The target is a bacterial protein containing a DUF488 domain. Its binding site is a run of loops flanked by helices, rich in arginine and lysine, and the starting binder is a 72-residue miniprotein with three helices.

Target: MAGDEVFLERVHDELRARERPEEGPEPPPGERFLVDRMWPRGVSKTAMEGVTWLRAVAPSAELRTWFGHDPDRFAEFSERYRTELESNPEALDPLLSAAGRGPVTLLYAAKDTEHNHAVVLREYLAERSAGGGGGI

Starting binder: DEEDIDRMSDIYAALWDRLYDLRKDQGLSASDPAVREVRYQLRAIEAILKKYGFDDFYDDEDLEEYFLYYLQ

Computed backbone of the complex, before any changes:
Amino acid sequence: MAGDEVFLERVHDELRARERPEEGPEPPPGERFLVDRMWPRGVSKTAMEGVTWLRAVAPSAELRTWFGHDPDRFAEFSERYRTELESNPEALDPLLSAAGRGPVTLLYAAKDTEHNHAVVLREYLAERSAGGGGGI
Amino acid sequence: DEEDIDRMSDIYAALWDRLYDLRKDQGLSASDPAVREVRYQLRAIEAILKKYGFDDFYDDEDLEEYFLYYLQ
């Protein structure tokens, strides 16, 4: 994924930007992927037209339940989530293919914009870009 | 199992579409029986998914802000 950038956006902020573009920053560029396992509460499928729902990259239910959105657990969550991503690398294929074509934006629902799985996923992808991926 | 969760999540997404159609396109109030029925079905799915460990939904405060922004 050399040269392409991966962005993050909360689903709520993405949809607000579409309806009222003058009220906040311009949304990030590129192909959109929803990286949550569960459909975001309060969002219509029509509003998400053109967004690819890539639920397979989301953390396992077991890991998510353990994490409980607790910032004190984020460091360990990050290590365990990276292990899950490493154990199922094929789940990343649609995302990697899109990143080869241009920029990508990961959409997520979590309220905590600093301690969520999308932050970890972006870092993971950036590391693979810098490191060349290794032998699969 | 994960397949059942994915199916319920698909139904959940379709119910949100129905809720927006009732509220936005048809102009029905939150107290309308059809709107209340859809909201009941949404809550029922949320309760089931919570039993499978999916309890990181938007809270009610986020949902109300979203409705005010997109359904006014």

All structures and binding effects here come from computer prediction, not from experiments. Each candidate is compared with the reference, the best design so far. Edited residues are always the binder's, and the partners they contact are the target's.

## Position 57

Phe57, in a binder loop, rests against the target's Met38 and Arg41. Does Phe57Gln improve binding, or is it a liability?

It improves predicted binding and becomes the reference. Gln57 hydrogen-bonds to His69 and the Lys111 backbone and lies against Ala109 and Ala110. A polar amide probably suits this spot because it can make bonds that a phenyl ring cannot.

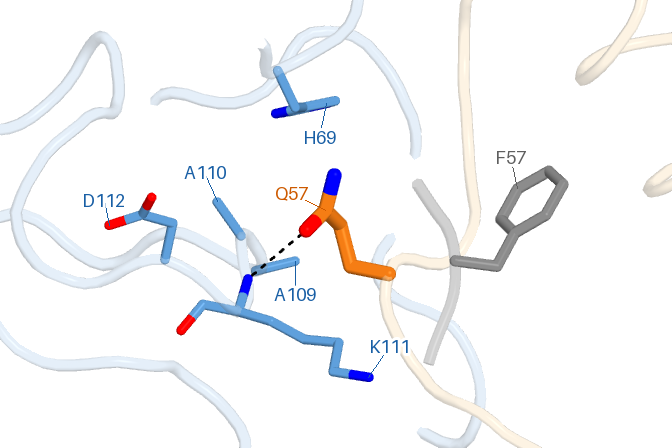
Phe57Gln near the target's His69 and Ala109 to Asp112, with the old binder laid onto the new pose; old side chains are gray, new ones orange and target residues blue. The close-ups each come from a single predicted structure, whose polar contacts are dashed; the discussion ignores those that don't recur across predictions.

## Positions 10, 14, 20 and 53

Asp10 forms a salt bridge with Arg55, Tyr20 bonds to the Gly42 backbone, and Ala14 and Gly53 only graze the target. Is Asp10Ser/Ala14Gln/Tyr20Pro/Gly53Leu worth it?

Probably not; predicted binding falls sharply. The binder cannot be placed reliably, so its new contacts are unknown. Losing a charge pair and putting proline in a helix are both plausible causes.

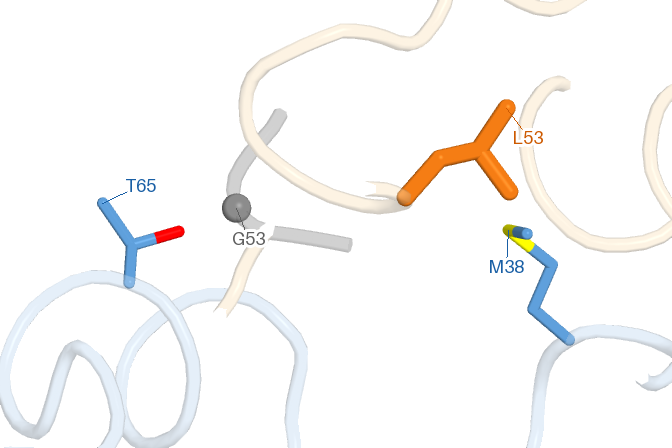
Gly53Leu laid onto the reference pose, near the target's Met38 and Thr65.

## Position 10

Asp10, on the first helix, pairs with the target's Arg55. Will the Asp10Trp variant bind worse?

Yes, far worse in the prediction. Trp10 leans on Trp53, but the salt bridge is gone, and binder Asp6 loses touch with Arg55 too. Aromatic contact seems a poor substitute for an acid here.

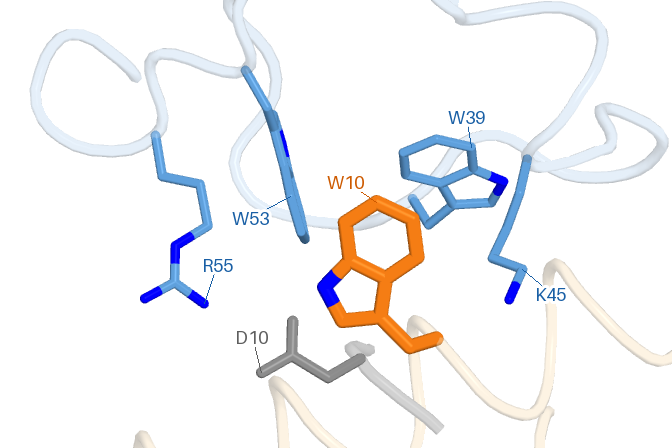
Asp10Trp beside the target's Trp53 and Arg55.

## Positions 13, 14, 65 and 66

Ala13 sits against Trp39 and Lys45, Tyr66 against Leu15 and Gly42, while Ala14 and Glu65 hardly reach the target. Does Ala13Tyr/Ala14Leu/Glu65Asp/Tyr66Gln help or hurt?

It is predicted to hurt badly. Asp65 gains a salt bridge to Arg16, but Gln66 leaves Leu15, and binder Asp17 loses its bonds to the target backbone. Losing the ring at 66 or crowding position 13 could be responsible.

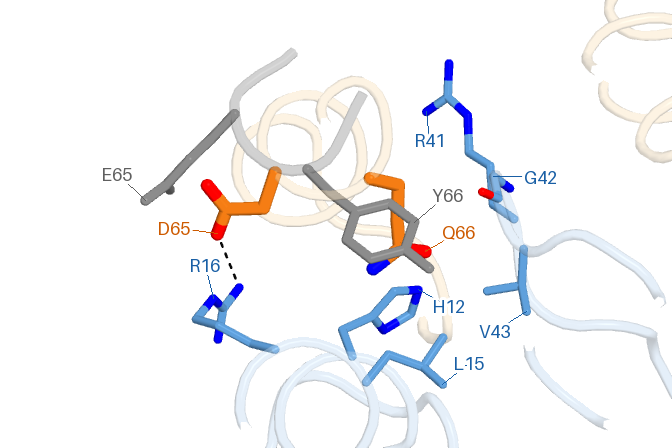
Tyr66Gln and Glu65Asp near the target's His12, Leu15, Arg16 and Gly42.

## Position 58

Tyr58 lies against Arg10 and His12 and hydrogen-bonds to Arg10 and the backbone of Ala109. Is Tyr58Leu worth making?

Probably not; binding is predicted to fall. Leu58 keeps His12 and a backbone bond to Arg41, and touches Lys111. The tyrosine's side-chain bonds vanish, though that need not be the cause.

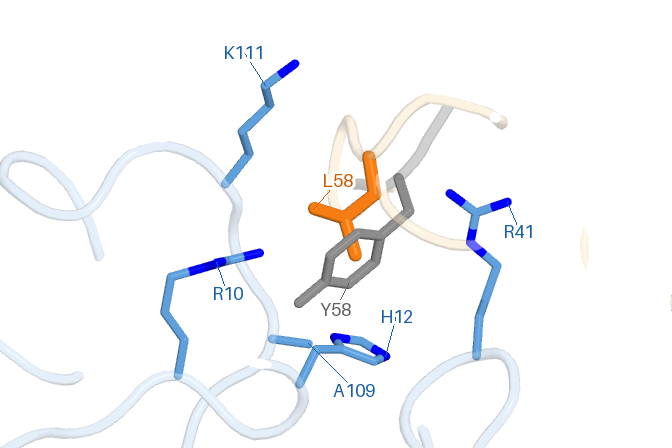
Tyr58Leu among the target's Arg10, His12, Arg41 and Lys111.

## Positions 13, 52, 63 and 69

Ala13 touches Trp39 and Lys45, Tyr52's backbone bonds to Thr65, Leu63 meets Arg41, and Tyr69 lies along Glu19 and Arg20. Will Ala13Glu/Tyr52Gly/Leu63Glu/Tyr69Arg bind worse?

Yes, by a wide predicted margin. Gly52 keeps the backbone bond, but Glu13 retains only Trp39, and neither Glu63 nor Arg69 finds a lasting partner. The third helix may have lost useful packing.

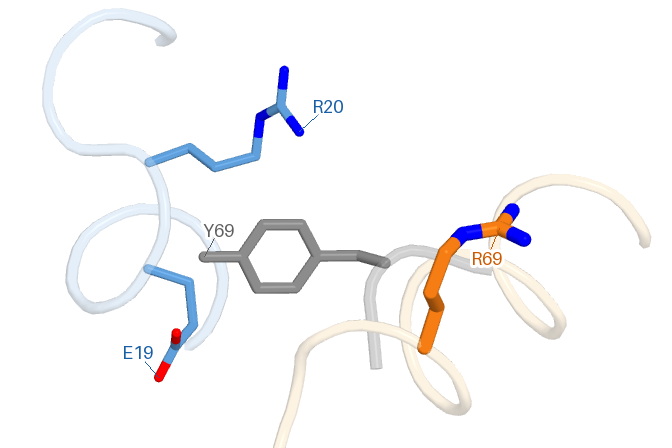
Tyr69Arg near the target's Glu19 and Arg20.

## Positions 17, 53, 60 and 62

Asp17 bonds to Lys45 and Thr46, Asp60 pairs with Arg41, and Gly53 and Asp62 just skim the surface. Is Asp17Ser/Gly53Pro/Asp60Glu/Asp62Glu an improvement or a liability?

The prediction makes it a serious liability. Glu60 keeps its salt bridge, but Ser17 bonds only to Lys45. Binder Glu46 loses Arg41, and binder Asp55 ends up near the target's like-charged Asp36. Proline may be distorting the loop.

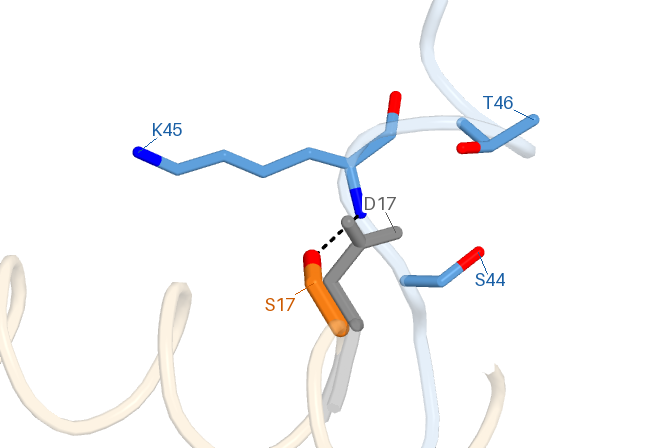
Asp17Ser beside the target's Ser44, Lys45 and Thr46.

## Positions 12, 16 and 17

Tyr12 covers Trp39 and Arg41, Trp16 spans Arg41 to Val43, and Asp17 holds Lys45 and Thr46. Is Tyr12Ser/Trp16Tyr/Asp17Thr worth a try?

Probably not; weaker binding is expected. The binder shifts, with Tyr16 keeping the tryptophan's partners, Ser12 scarcely reaching Trp39 and Thr17 losing Thr46. The smaller side chains at 12 and 17 are the likelier culprits.

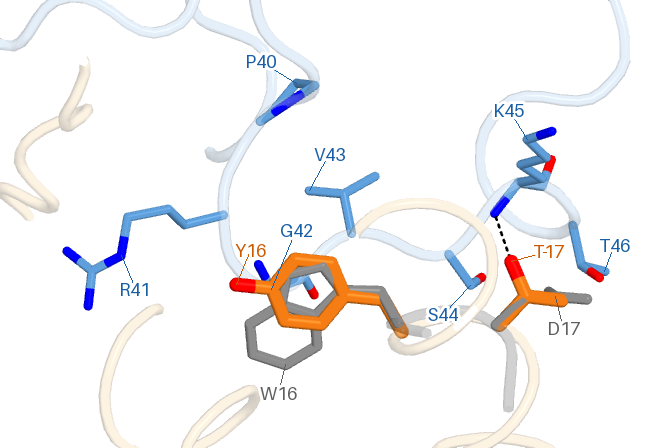
Trp16Tyr and Asp17Thr along the target's Pro40 to Thr46.

## Position 58 again

The reference's Tyr58 contacts Arg10, His12, Arg41 and Ala109. Is Tyr58Glu going to bind worse?

No, about equally in the prediction. The pose shifts, and Glu58 merely brushes Lys111. Tyrosine's bonds therefore look dispensable, and the contacts don't explain why glutamate fares better than leucine.

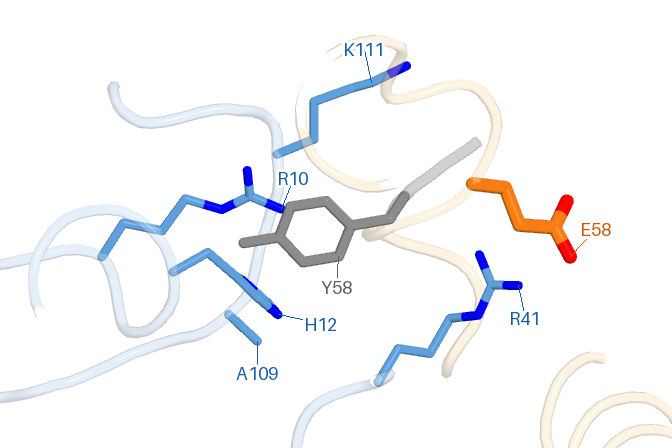
Tyr58Glu near the target's Arg10, His12 and Lys111.

## Position 46

Glu46, on the second helix, makes a salt bridge with Arg41. Does Glu46Trp strengthen binding or weaken it?

It greatly weakens predicted binding. Trp46 touches Met38 and Arg41, but binder Tyr12 loses Trp39 and binder Trp16 loses Val43. The bulky ring probably disturbs its neighbours as well as removing a charge pair.

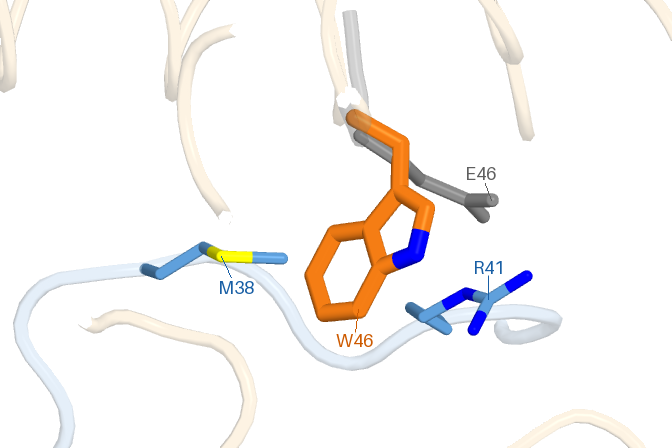
Glu46Trp beside the target's Met38 and Arg41.

## Position 60

Asp60, on the third helix, also pairs with Arg41. Is Asp60Trp worth it?

Not for binding; no real change is expected. Trp60 lies against Arg41, which may make up for the lost salt bridge. The two acids facing this arginine appear unequal in importance.

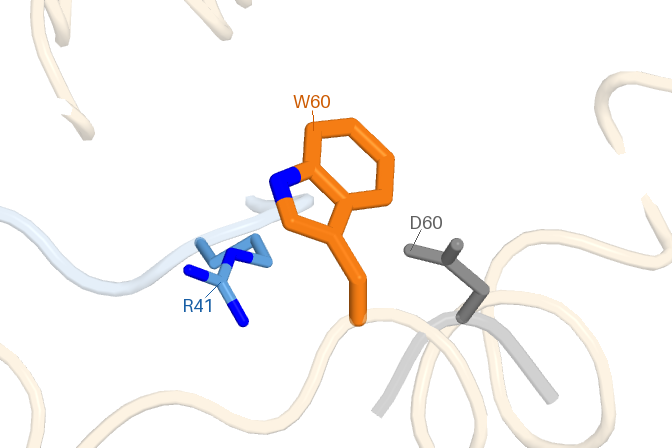
Asp60Trp next to the target's Arg41.

## Positions 58, 62 and 66

Tyr58 contacts Arg10 and His12, Asp62 grazes Lys111, and Tyr66 rests on Leu15 and Gly42. Will Tyr58Leu/Asp62Glu/Tyr66Trp bind worse?

No, it is predicted to bind better, and all three edits enter the reference. Trp66 spreads over His12, Leu15, Arg16 and Gly42, bonding to the glycine's backbone, while the longer Glu62 forms a salt bridge with Lys111. Since Tyr58Leu alone was unfavorable, the gain probably comes from one or both of its companions.

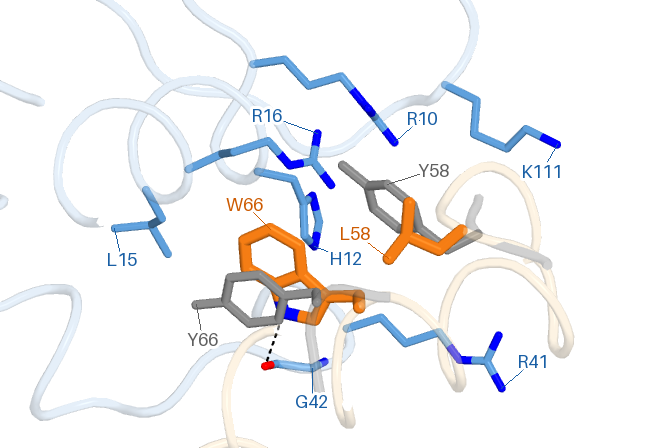
Tyr66Trp and Tyr58Leu around the target's His12, Leu15, Arg16, Arg41 and Gly42.

## Positions 13, 17, 59 and 66

Ala13 meets Trp39 and Lys45, Asp17 bonds to Lys45 and Thr46, Asp59 holds Arg41 and Lys111, and Trp66 covers the patch around Leu15. Does Ala13Trp/Asp17Glu/Asp59Glu/Trp66Ser help or hurt?

Predicted binding suffers heavily. Trp13 keeps alanine's partners, but Glu17 loses Thr46, and Glu59 and Ser66 have no stable contacts. Stripping away the large ring at 66 likely contributes.

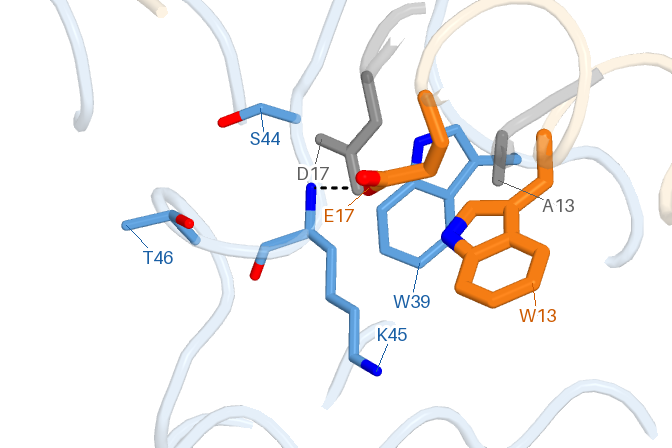
Asp17Glu and Ala13Trp near the target's Trp39 and Ser44 to Thr46.

## Positions 49, 52, 54 and 60

Leu49 touches Met38, Tyr52 skims the helix around Arg64, Phe54 nestles against Arg37, Met38 and Arg64, and Asp60 pairs with Arg41. Is Leu49Ile/Tyr52Leu/Phe54Ala/Asp60Glu worthwhile?

Probably not; the prediction shows a drop in binding. Ile49 and Glu60 preserve their contacts and Leu52's backbone bonds to Thr65, but Ala54 hardly reaches the target. The missing phenyl ring is the most plausible cause.

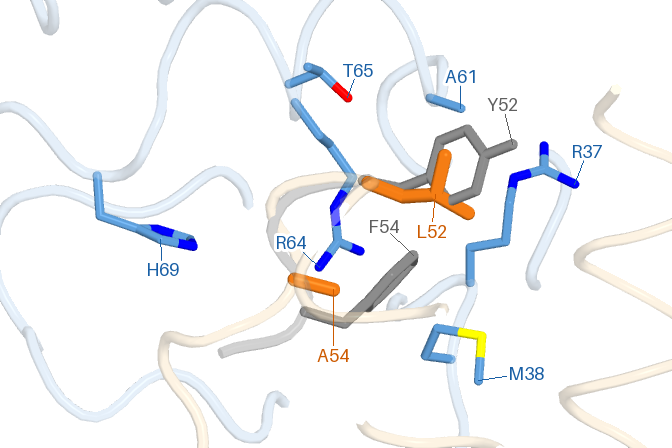
Phe54Ala and Tyr52Leu near the target's Arg37, Met38, Arg64 and Thr65.

## Positions 8, 12 and 59

Met8 has no regular partner, Tyr12 lies across Met38, Trp39 and Arg41, and Asp59 pairs with Lys111. Will Met8Leu/Tyr12Ser/Asp59Ser bind worse?

Yes, in the prediction. Leu8 and Ser12 make no lasting contact, and Ser59 keeps a backbone bond to Arg41 but loses the salt bridge. This again suggests that position 12 wants a ring, though the lost charge may matter too.

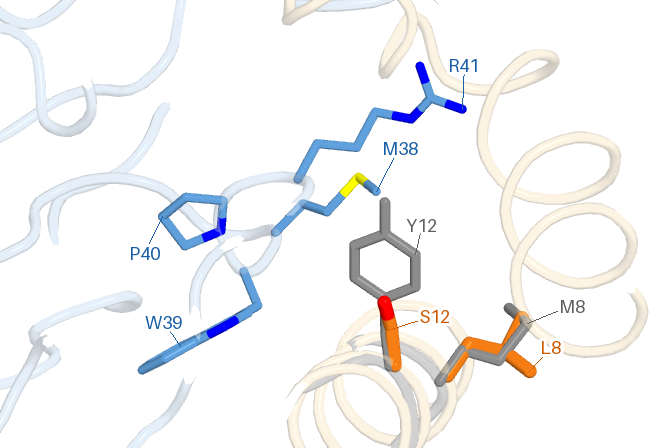
Tyr12Ser and Met8Leu near the target's Met38 to Arg41.

## Positions 9, 16, 48 and 70

Ser9 bonds to the backbone of Arg37 and Trp39, Trp16 spans Arg41 to Val43, Ile48 has no firm contact, and Tyr70 touches Leu15 and Glu19. Does Ser9Ala/Trp16Tyr/Ile48Lys/Tyr70Leu improve binding or cost it?

It improves modelled binding and becomes the reference. Ala9 tucks against Met38 and Trp53, and Tyr16 adds a hydrogen bond to the Gly42 backbone. Lys48 and Leu70 contribute little contact. Snugger packing and the new bond may explain the gain, but no edit is isolated, and Trp16Tyr also appeared in a weaker candidate.

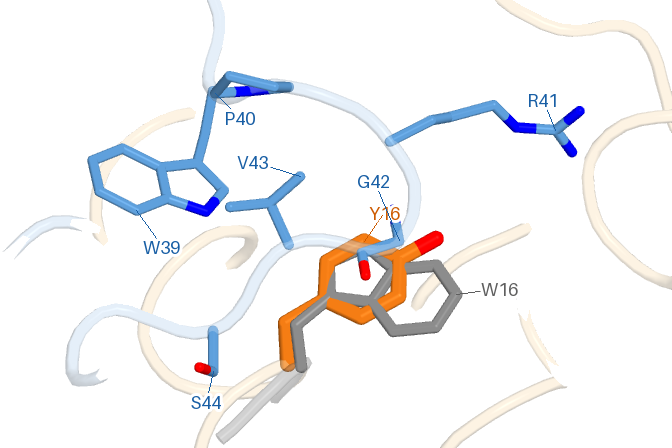
Trp16Tyr along the target's Trp39 to Ser44.

## Positions 3, 13, 17 and 58

Glu3 brushes Arg37, Ala13 meets Trp39 and Lys45, Asp17 bonds to the Lys45 backbone, and Leu58 touches His12. Is Glu3Trp/Ala13Gly/Asp17Asn/Leu58Ile worth it?

Probably not; binding is expected to weaken. Asn17 bonds to Ser44 and Thr46 and Ile58 keeps His12, but Gly13 loses Trp39, Trp3 finds no partner, and the first helix gives up some of its hold on Arg37. Glycine may also loosen that helix.

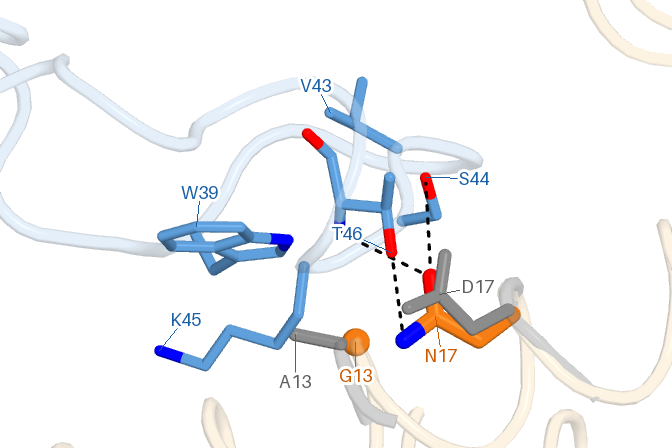
Asp17Asn and Ala13Gly near the target's Trp39 and Val43 to Thr46, with the old binder laid onto the new pose.

## Position 13

Ala13 sits against Trp39 and Lys45. Is Ala13Met going to bind worse?

No, predicted binding is about equal, so the reference stays. Met13 keeps both partners and reaches Trp53. A flexible side chain seems to fit here without adding much.

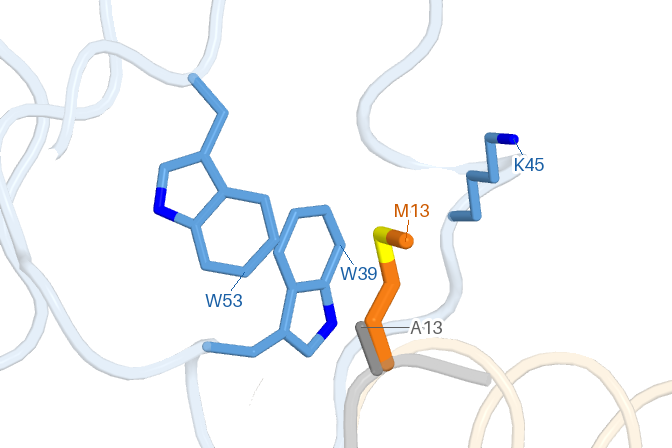
Ala13Met among the target's Trp39, Lys45 and Trp53.

## What the target wants

The best design carries Ser9Ala/Trp16Tyr/Ile48Lys/Phe57Gln/Tyr58Leu/Asp62Glu/Tyr66Trp/Tyr70Leu. It is predicted to bind far better than the start, with a confidently modelled interface.

Final binder: DEEDIDRMADIYAALYDRLYDLRKDQGLSASDPAVREVRYQLRAIEAKLKKYGFDDQLDDEELEEWFLYLLQ

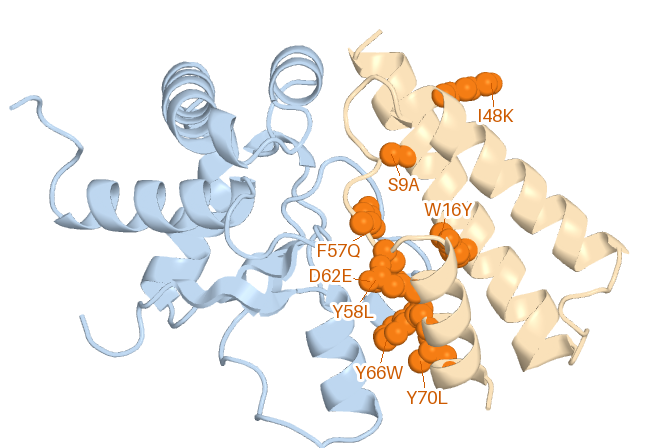
The final complex, with the target pale blue, the binder pale orange and side chains that differ from the start as orange spheres.

The predictions favor a binder that wraps the target's Arg37 to Lys45 loop and meets the surrounding positive charges with acids. Single edits give the clearest support for binder Asp10 facing Arg55, Glu46 facing Arg41, and a polar Gln57, which ends up bonding to the backbone of Trp39 and Arg41.

Combined edits suggest keeping aromatic rings at binder positions 12, 16 and 54, and tryptophan at 66 over the target's His12, Leu15 and Arg16. They also favor Asp17 at the Lys45 backbone, acids at 59 and 62 for Lys111, and alanine at 9. Position 13 accepts alanine or methionine, position 60 aspartate or tryptophan, and the effect of position 58 appears to depend on context.

The predictions argue against trading the acids at 10 or 46 for tryptophan and, less directly, against shrinking the interface rings or introducing proline at 20 or 53.